Changing a minibinder against a bacterial pseudouridine synthase

The target was a bacterial pseudouridine synthase.

Target sequence: MNDSLLRINRYLALCGLGSRRECESIVLEGRVAVNGTQVETLSFKVDREKDSVSVNGTKVKPSEEHLYIMLNKPPGYVVSRDGEGLKSVYELLTGQPKNLAYAGRLDTASEGLLLFSTNGEFINRLTHPRYGFSKIYLVTVDSPLSEAARQTFRRGIRLEEGMTLPAQIEAIAPGGTQYRIILHEGKNRQIRRMMEALGVKVLRIRRVAYGNLTLGNLKSGLFRHLTENELRKLKRDLKLPLI

Starting binder sequence: MRYEGMSDEELYEEARRKIIEISQLYYDILELLEKIPNKEIARRIRRIIKSINDIAKLIFFGGPRLGISDEEAIEIFERFLEKLRRIREEVEGR

Predicted structure:
């Protein structure tokens, strides 16, 4: 297939206008012109080297660089493009292209480190179980866990999907109700279900690290781009091209 | 060999079962060691099983970055399980 020819919805997605499905709507609404001629069919193919594409009269072109973004997700935001009747994390990514994809999810009530990228391969590998990136959480519960309960957490707890992987848990202060937890998987509501099995209620979950990435000084609700150093290290760990 | 023909997903799930089994056996032995009168023997065994458990976790969670395949991991974990089972039997006999 000719590498310079792209379906119109894919071309628009590379321009940062949204997901491929969102870009389908843009085309079908008649907002797209190619070389001055309106396009309303999804079968139209664009030559990225020769064609001029505009949306609502404004020329667009594909970005030459991928983006890699870290968000400190506040509670109450859903990890979804459409919000599902709630506030979407995408409302927090002000000024950013619409074609960012999230890497994994956090529950609506959970907080902390959430990654986004325009690089689909990066997203796929970052979330793939085989890469086993550690995730570090600060978790507050309603009553202290006994040492026996903490050992049960570390050993593994049977959930509907099966036994959880070995994990780490340490109290931040002796006798307290705050814990630092390290997991290498992310089953649906996993920390909440594990704590429920141990007889305590989770009051707060905040993911503070993902692999070698940490939130640092990034305030709740704000985002930043990954540094060159952070990105280089991640790409090396993911076996991706460094450039 | 015995894993020939398995998909990548099947190999991962087998390795996952093994690391869970290693972890459970490690903690089972720790509990048994609390009951051993000879504290020096218990201390020595605790160091050995901790090393096995730590290495197993390094292999499973760090394997792709270390260049260790799921097949290689499974073979190593089977040897670890055999050793841990023998240690448990030895500890139970004390």
């Amino acid at each position: 297939m000719n590498d310079s020819l792209l379906r119109i919805n894919r071309y628009l997605a590379l321009c940062g206008l949204g997901s491929r499905r969102e870009c389908e709507s843009i085309v079908l609404e008649g907002r797209v012109a190619v070389n001055g001629t309106q396009v309303e069919t999804l079968s139209f193919k664009v030559d990225r080297e020769k064609d001029s594409v505009s949306v609502n009269g404004t020329k667009v072109k594909p970005s030459e660089e991928h983006l890699y973004i870290m968000l400190n997700k506040p509670p109450g935001y859903v990890v979804s493009r459409d919000g599902e009747g709630l506030k979407s994390v995408y409302e927090l990514l002000t000024g950013q292209p619409k074609n960012l994809a999230y890497a994994g999810r956090l529950d609506t009530a959970s907080e902390g480190l959430l990654l986004f990228s325009t690089n689909g391969e990066f997203i796929n590998r970052l979330t793939h179980p085989r890469y086993g990136f550690s995730k570090i959480y600060l978790v507050t519960v309603d009553s202290p866990l006994s040492e026996a309960a903490r050992q049960t957490f570390r050993r593994g707890i049977r959930l509907e999907e099966g036994m959880t992987l070995p994990a780490q848990i340490e109290a931040i202060a002796p006798g307290g109700t705050q814990y630092r937890i390290i997991l290498h998987e992310g089953k649906n509501r996993q920390i909440r279900r594990m704590m429920e099995a141990l007889g305590v209620k989770v009051l707060r979950i905040r993911r503070v690290a993902y692999g070698n990435l940490t939130l640092g000084n990034l305030k709740s609700g704000l985002f930043r781009h990954l540094t060159e150093n952070e990105l280089r290290k991640l790409k090396r760990d993911l076996k991706l091209p460094l450039i | 060999m015995r894993y020939e023909g398995m998909s990548d997903e099947e190999l991962y799930e087998e390795a996952r079962r093994k690391i869970i089994e290693i972890s459970q056996l490690y903690y089972d032995i720790l509990e048994l060691l609390e009951k051993i009168p000879n504290k020096e023997i218990a201390r020595r065994i605790r160091r050995i099983i901790k090393s096995i458990n730590d290495i197993a976790k390094l292999i499973f969670f760090g394997g792709p970055r270390l260049g260790i395949s799921d097949e290689e991991a499974i073979e190593i974990f089977e040897r670890f399980l055999e050793k841990l089972r023998r240690i448990r039997e030895e500890v139970e006999g004390r």

Every structure and binding outcome here was computed by a predictive model, not measured.

The first variant made three changes in binder helix 1: arginine 16 to tyrosine, serine 23 to isoleucine and aspartate 28 to serine. It was predicted to bind far worse. Arg16 had hydrogen-bonded to the backbone of target Met163, lain against Leu165 and formed a salt bridge with Glu185. Ser23 had rested on target Pro166, while Asp28 only grazed target Arg155. Losing the arginine was a plausible cause, but the changes came together and the variant could not be placed reliably.

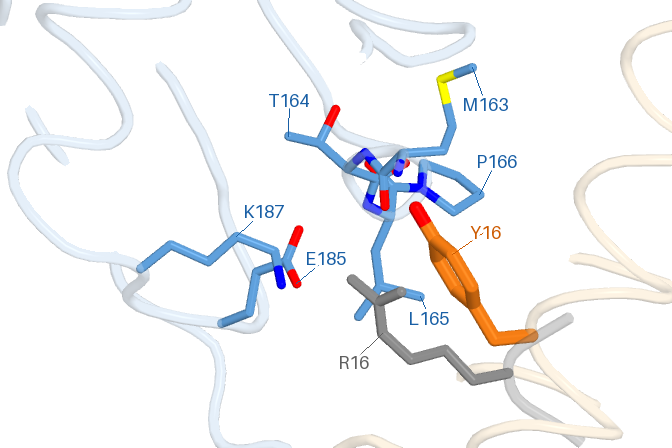
Arginine 16 to tyrosine, overlaid on the earlier pose near target Met163, Leu165 and Glu185, with the old side chain gray, the new one orange and target residues blue. Each close-up shows one of several predicted models, with close polar atoms joined by dashes; only those that persist from model to model count as bonds in the text.

Changing arginine 65 to lysine in helix 2 left predicted binding about the same. Both side chains lay against target Asp237, and lysine added a salt bridge to it, but binder Asp8 lost its backbone hydrogen bond to target Arg130. The starting sequence remained the working design.

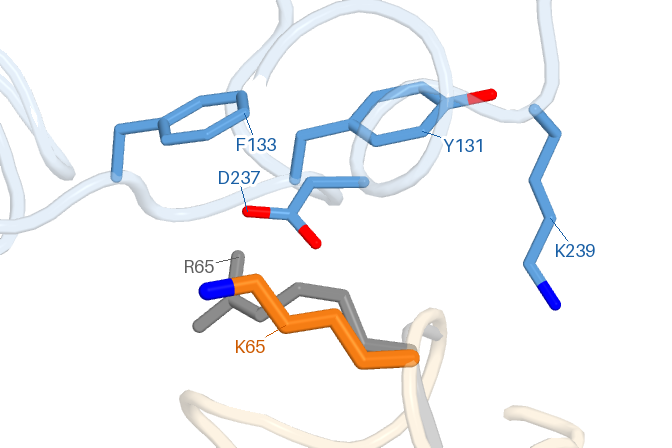
Arginine 65 to lysine, near target Tyr131, Asp237 and Lys239.

Glutamate 13 to glutamine, in helix 1, made no real difference to predicted binding and was not kept. Neither residue had a steady contact with the target, which probably explained why the charge was dispensable.

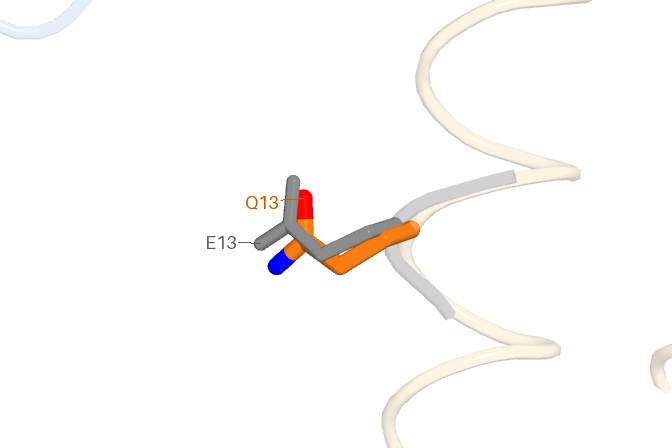
Glutamate 13 to glutamine, with no target residue close enough to show.

With lysine 57 changed to methionine in helix 2, the binder was predicted to bind about as well as before. Lysine had only brushed target Pro166, whereas methionine settled against it. That extra nonpolar contact brought no evident benefit, and lysine stayed.

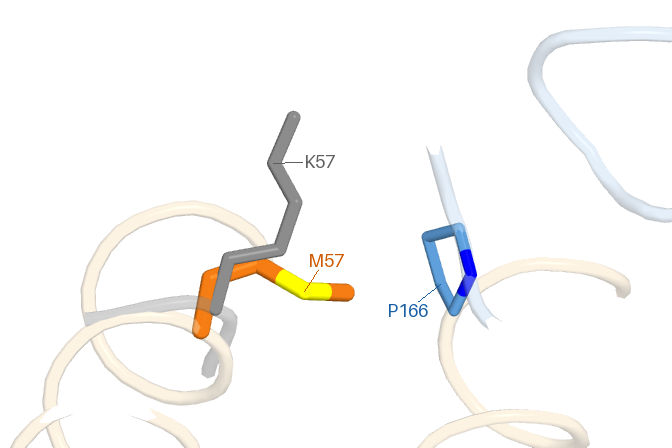
Lysine 57 to methionine, beside target Pro166.

Serine 23 to methionine was predicted to bind worse and was dropped. Methionine still touched target Pro166, but binder Asp8 lost its hydrogen bond to target Arg130, and binder Glu31 its salt bridge with target Arg155. The long side chain may have shifted how helix 1 sat.

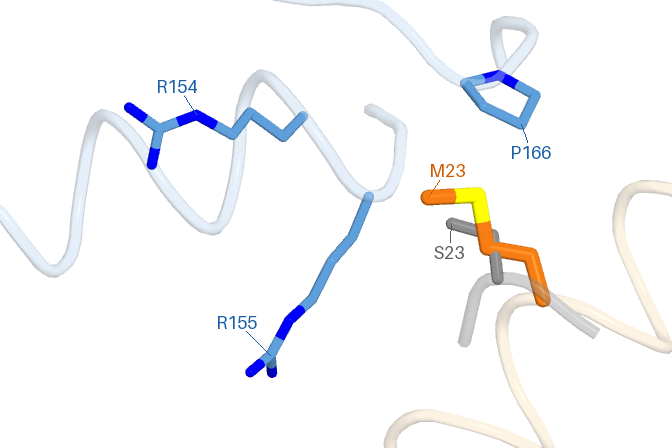
Serine 23 to methionine, near target Arg154, Arg155 and Pro166.

Further along helix 1, tyrosine 27 to lysine gave a variant predicted to bind far worse. The tyrosine had lain against target Arg154 and Arg155, and no dependable complex emerged without it. An aromatic ring can pack along arginine side chains, whereas lysine probably lost that packing and brought a repelling charge. Tyr27 was retained.

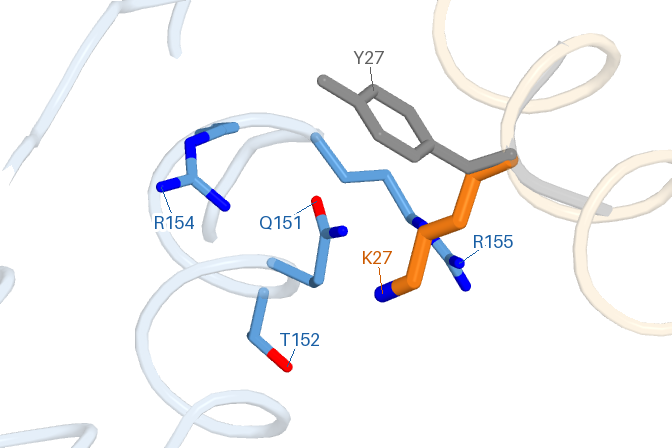
Tyrosine 27 to lysine, overlaid on the earlier pose near target Gln151, Arg154 and Arg155.

Glutamine 24 to phenylalanine, also in helix 1, came out level in predicted binding. Glutamine had hardly reached target Arg155 and Met163; phenylalanine packed against both and made a backbone hydrogen bond to Arg155. Binder Ser23 gained a hydrogen bond to that arginine's backbone, but binder Glu31 lost its salt bridge. The gains and the loss may have cancelled, and the change was set aside.

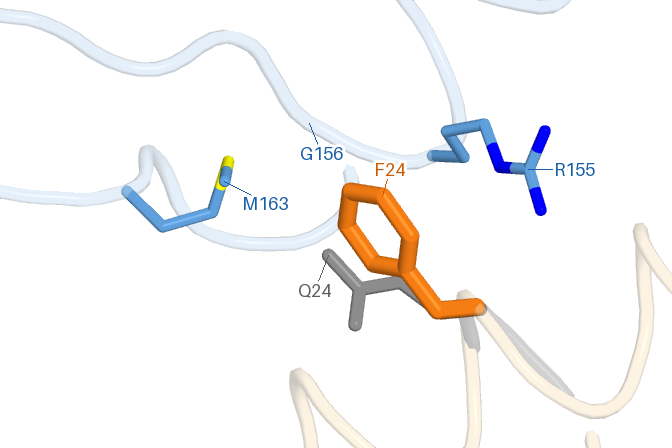
Glutamine 24 to phenylalanine, near target Arg155, Gly156 and Met163.

The next variant combined phenylalanine 60 to methionine, phenylalanine 61 to leucine and arginine 65 to isoleucine, all in helix 2. It was predicted to bind far worse and was discarded. The original residues had rested on target Leu165, His184 and Asp237, respectively, and the variant's placement was too uncertain to read new contacts. Removing two broad aromatic surfaces may have undermined the packing, though no single change could be blamed.

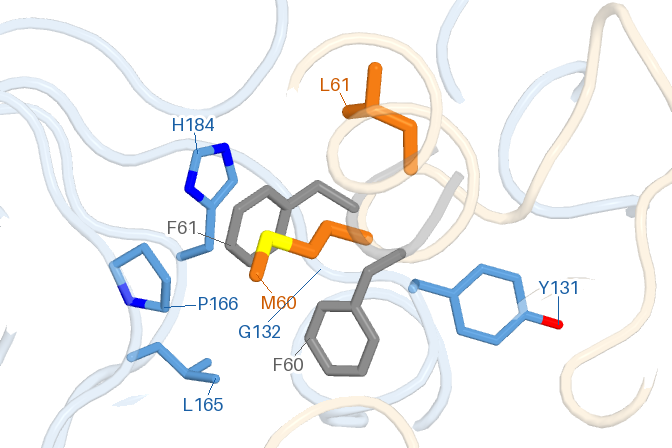
Phenylalanine 60 to methionine and phenylalanine 61 to leucine, overlaid on the earlier pose near target Leu165, Pro166 and His184.

Proline 64 to valine, in the same helix, was predicted to bind better. Proline had only skimmed target Arg130 and Lys239, while valine packed against target Arg130 and Tyr131. Its branched nonpolar side chain probably fitted this patch more closely, and removing a proline may also have eased the helix backbone. This variant became the working design.

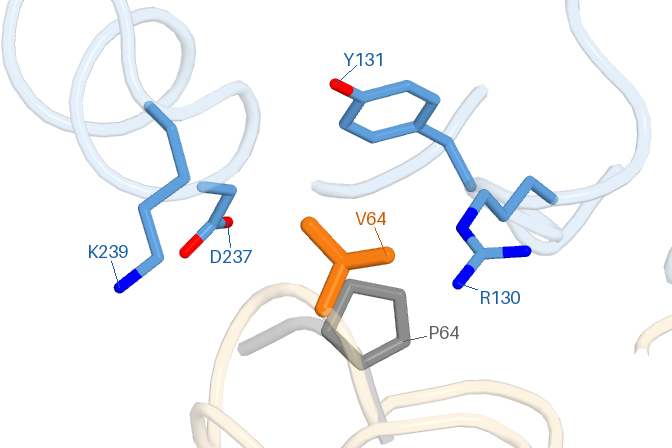
Proline 64 to valine, near target Arg130, Tyr131 and Lys239.

In helix 3, aspartate 70 to asparagine left predicted binding essentially unchanged. The neutral amide gave up a salt bridge with target Arg130, but binder Asp8 formed one instead, perhaps compensating, and binder Ile19 came against target Pro166. The working design stayed as it was.

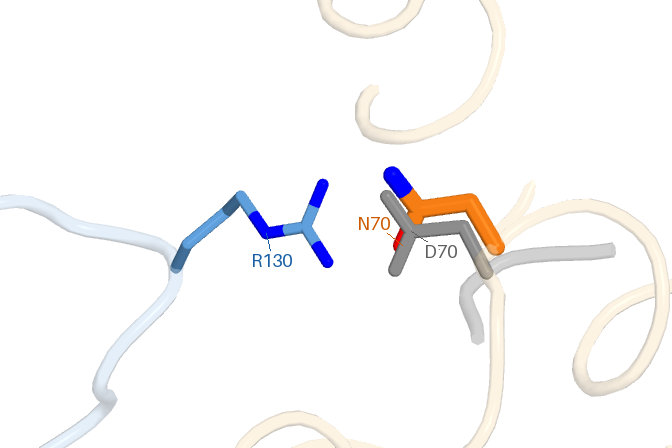
Aspartate 70 to asparagine, near target Arg130.

Isoleucine 36 to valine in a loop, asparagine 53 to tyrosine in helix 2 and aspartate 70 to asparagine were then tried together, and the variant was predicted to bind better. Position 36 had no steady target contact either way. Tyr53 reached target Pro166, which Asn53 had not, and Asn70 again ceded the salt bridge with target Arg130 to binder Asp8. Binder Gln24 gained a hydrogen bond to the backbone of target Arg155, while binder Ser23 eased away from Pro166.

Since Asn70 alone had been neutral, the tyrosine's packing was a reasonable guess at the cause, but it was never tested separately. All three changes entered the working design.

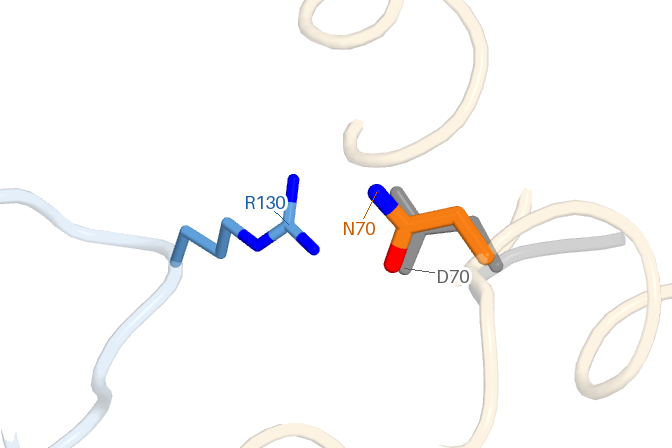
Aspartate 70 to asparagine within the combined variant, near target Arg130.

After phenylalanine 60 was changed to leucine, the binder was predicted to bind worse. Leucine still met target Leu165, and binder Arg65 gained a hydrogen bond to the backbone of target Tyr131. However, binder Gln24 and Glu31 both lost their polar links to target Arg155. The smaller side chain may have let the binder settle differently. Phe60 stayed.

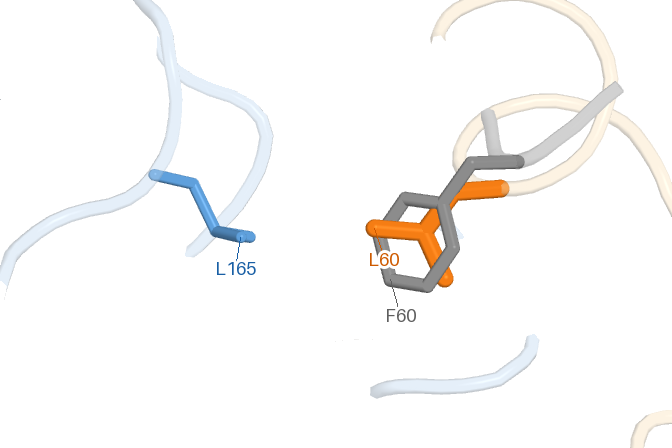
Phenylalanine 60 to leucine, beside target Leu165.

Arginine 16 to aspartate was predicted to bind far worse, with no trustworthy bound arrangement. Aspartate was probably too short to replace the arginine's contacts with target Met163 and Leu165, and it would put a negative charge near target Glu185. Arginine's closeness to the similarly charged target Lys187 might have looked like a flaw, but its other contacts seemed to outweigh that, and it was kept.

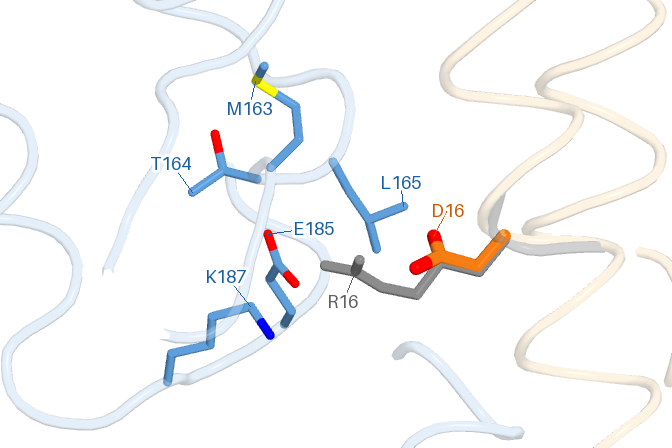
Arginine 16 to aspartate, overlaid on the earlier pose near target Met163, Glu185 and Lys187.

The variant with valine 64 changed to glutamine was predicted to bind worse and was not adopted. Both residues lay against target Arg130 and Tyr131, so the contacts did not explain the difference. Taken with the proline result, it suggested a preference for a compact nonpolar residue with an ordinary backbone.

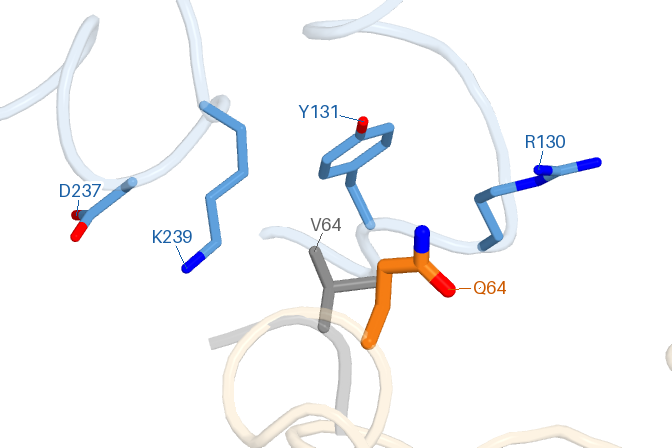
Valine 64 to glutamine, near target Arg130 and Tyr131.

Serine 23 to asparagine produced a variant predicted to bind better. Serine by now only grazed target Arg155 and Pro166, whereas asparagine hydrogen-bonded to the backbone of target Arg154 and Arg155 and rested on Pro166. Binder Ile19 also packed against that proline, and binder Tyr27 gained a backbone hydrogen bond to Arg155 as binder Gln24 lost its bond there. The amide apparently offered more reach than serine, along with hydrogen bonding that methionine could not supply. Asn23 joined the working design.

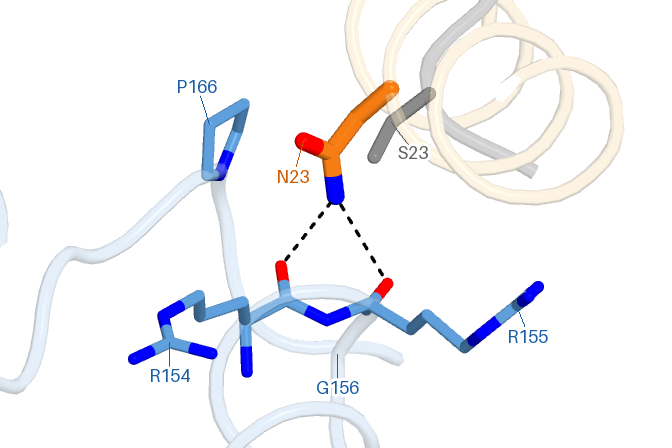
Serine 23 to asparagine, near target Arg154, Arg155 and Pro166.

With tyrosine 12 changed to leucine in helix 1, the binder was predicted to bind worse. Tyrosine had lain against target Pro129, while leucine touched target Arg130 instead. Aromatic rings often stack well on proline, and losing that fit may have been the cost. Tyr12 remained.

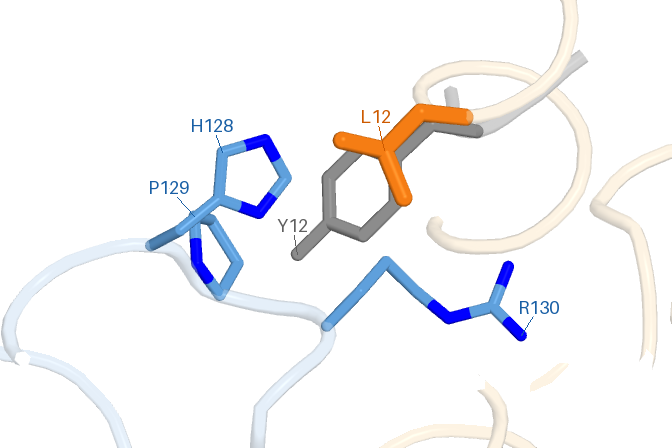
Tyrosine 12 to leucine, near target Pro129 and Arg130.

Glutamate 31 to glutamine, in helix 1, was predicted to bind about equally well and was not carried forward. The salt bridge with target Arg155 disappeared, as did binder Tyr27's backbone hydrogen bond, while binder Gln24 came to rest against that arginine. This particular charge pair therefore seemed dispensable.

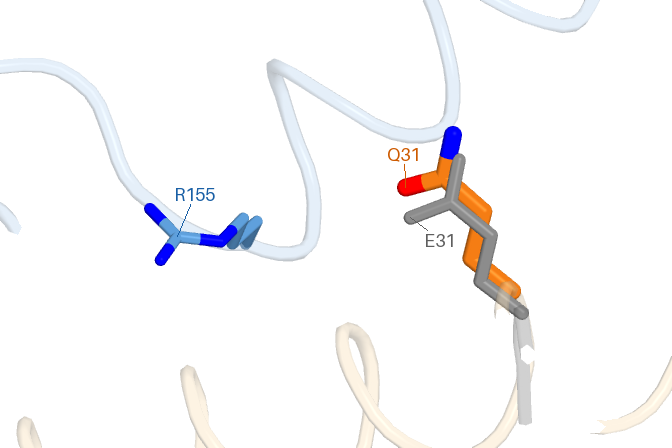
Glutamate 31 to glutamine, near target Arg155.

The best design overall carried serine 23 to asparagine, isoleucine 36 to valine, asparagine 53 to tyrosine, proline 64 to valine and aspartate 70 to asparagine. It was predicted to bind far better than the start, with a confidently modelled interface. Tyr53 was not among its steady contacts, leaving that residue's contribution uncertain.

Final binder sequence: MRYEGMSDEELYEEARRKIIEINQLYYDILELLEKVPNKEIARRIRRIIKSIYDIAKLIFFGGVRLGISNEEAIEIFERFLEKLRRIREEVEGR

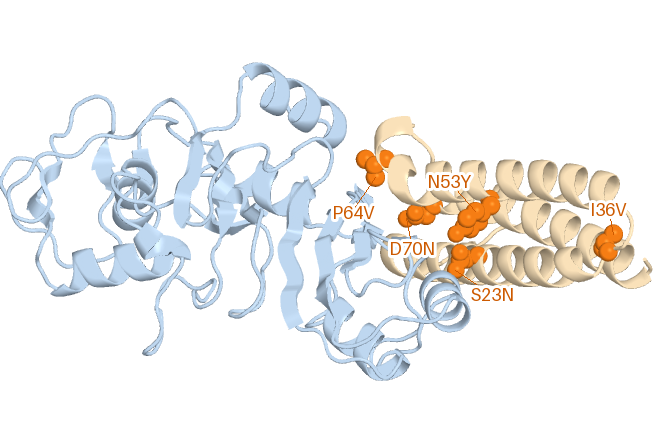
The whole final complex, with the target pale blue, the binder pale orange and side chains that differ from the start as orange spheres.

For a binder to this target, the predictions favored aromatic packing and well-placed polar groups across two helices. On binder helix 1, that meant arginine at 16 for target Met163, Leu165 and Glu185, tyrosine at 12 for target Pro129, and asparagine at 23 with tyrosine at 27 for target Arg154 and Arg155. Binder Ile19 and Ile20 covered the nonpolar patch of target Met163, Leu165 and Pro166. On helix 2, the favored residues were phenylalanine at 60 for target Leu165 and valine at 64 for target Arg130 and Tyr131. Binder Phe61, never changed alone, extended the packing to target His184, and either arginine or lysine served at 65 beside target Asp237.

Binder Asp8 paired with target Arg130, and binder Asp28 and Glu31 with target Arg155, though the salt bridges removed singly at 31 and 70 mattered little. The predictions argued against an acid at 16, lysine at 27, methionine at 23, glutamine at 64, and leucine in place of the rings at 12 or 60.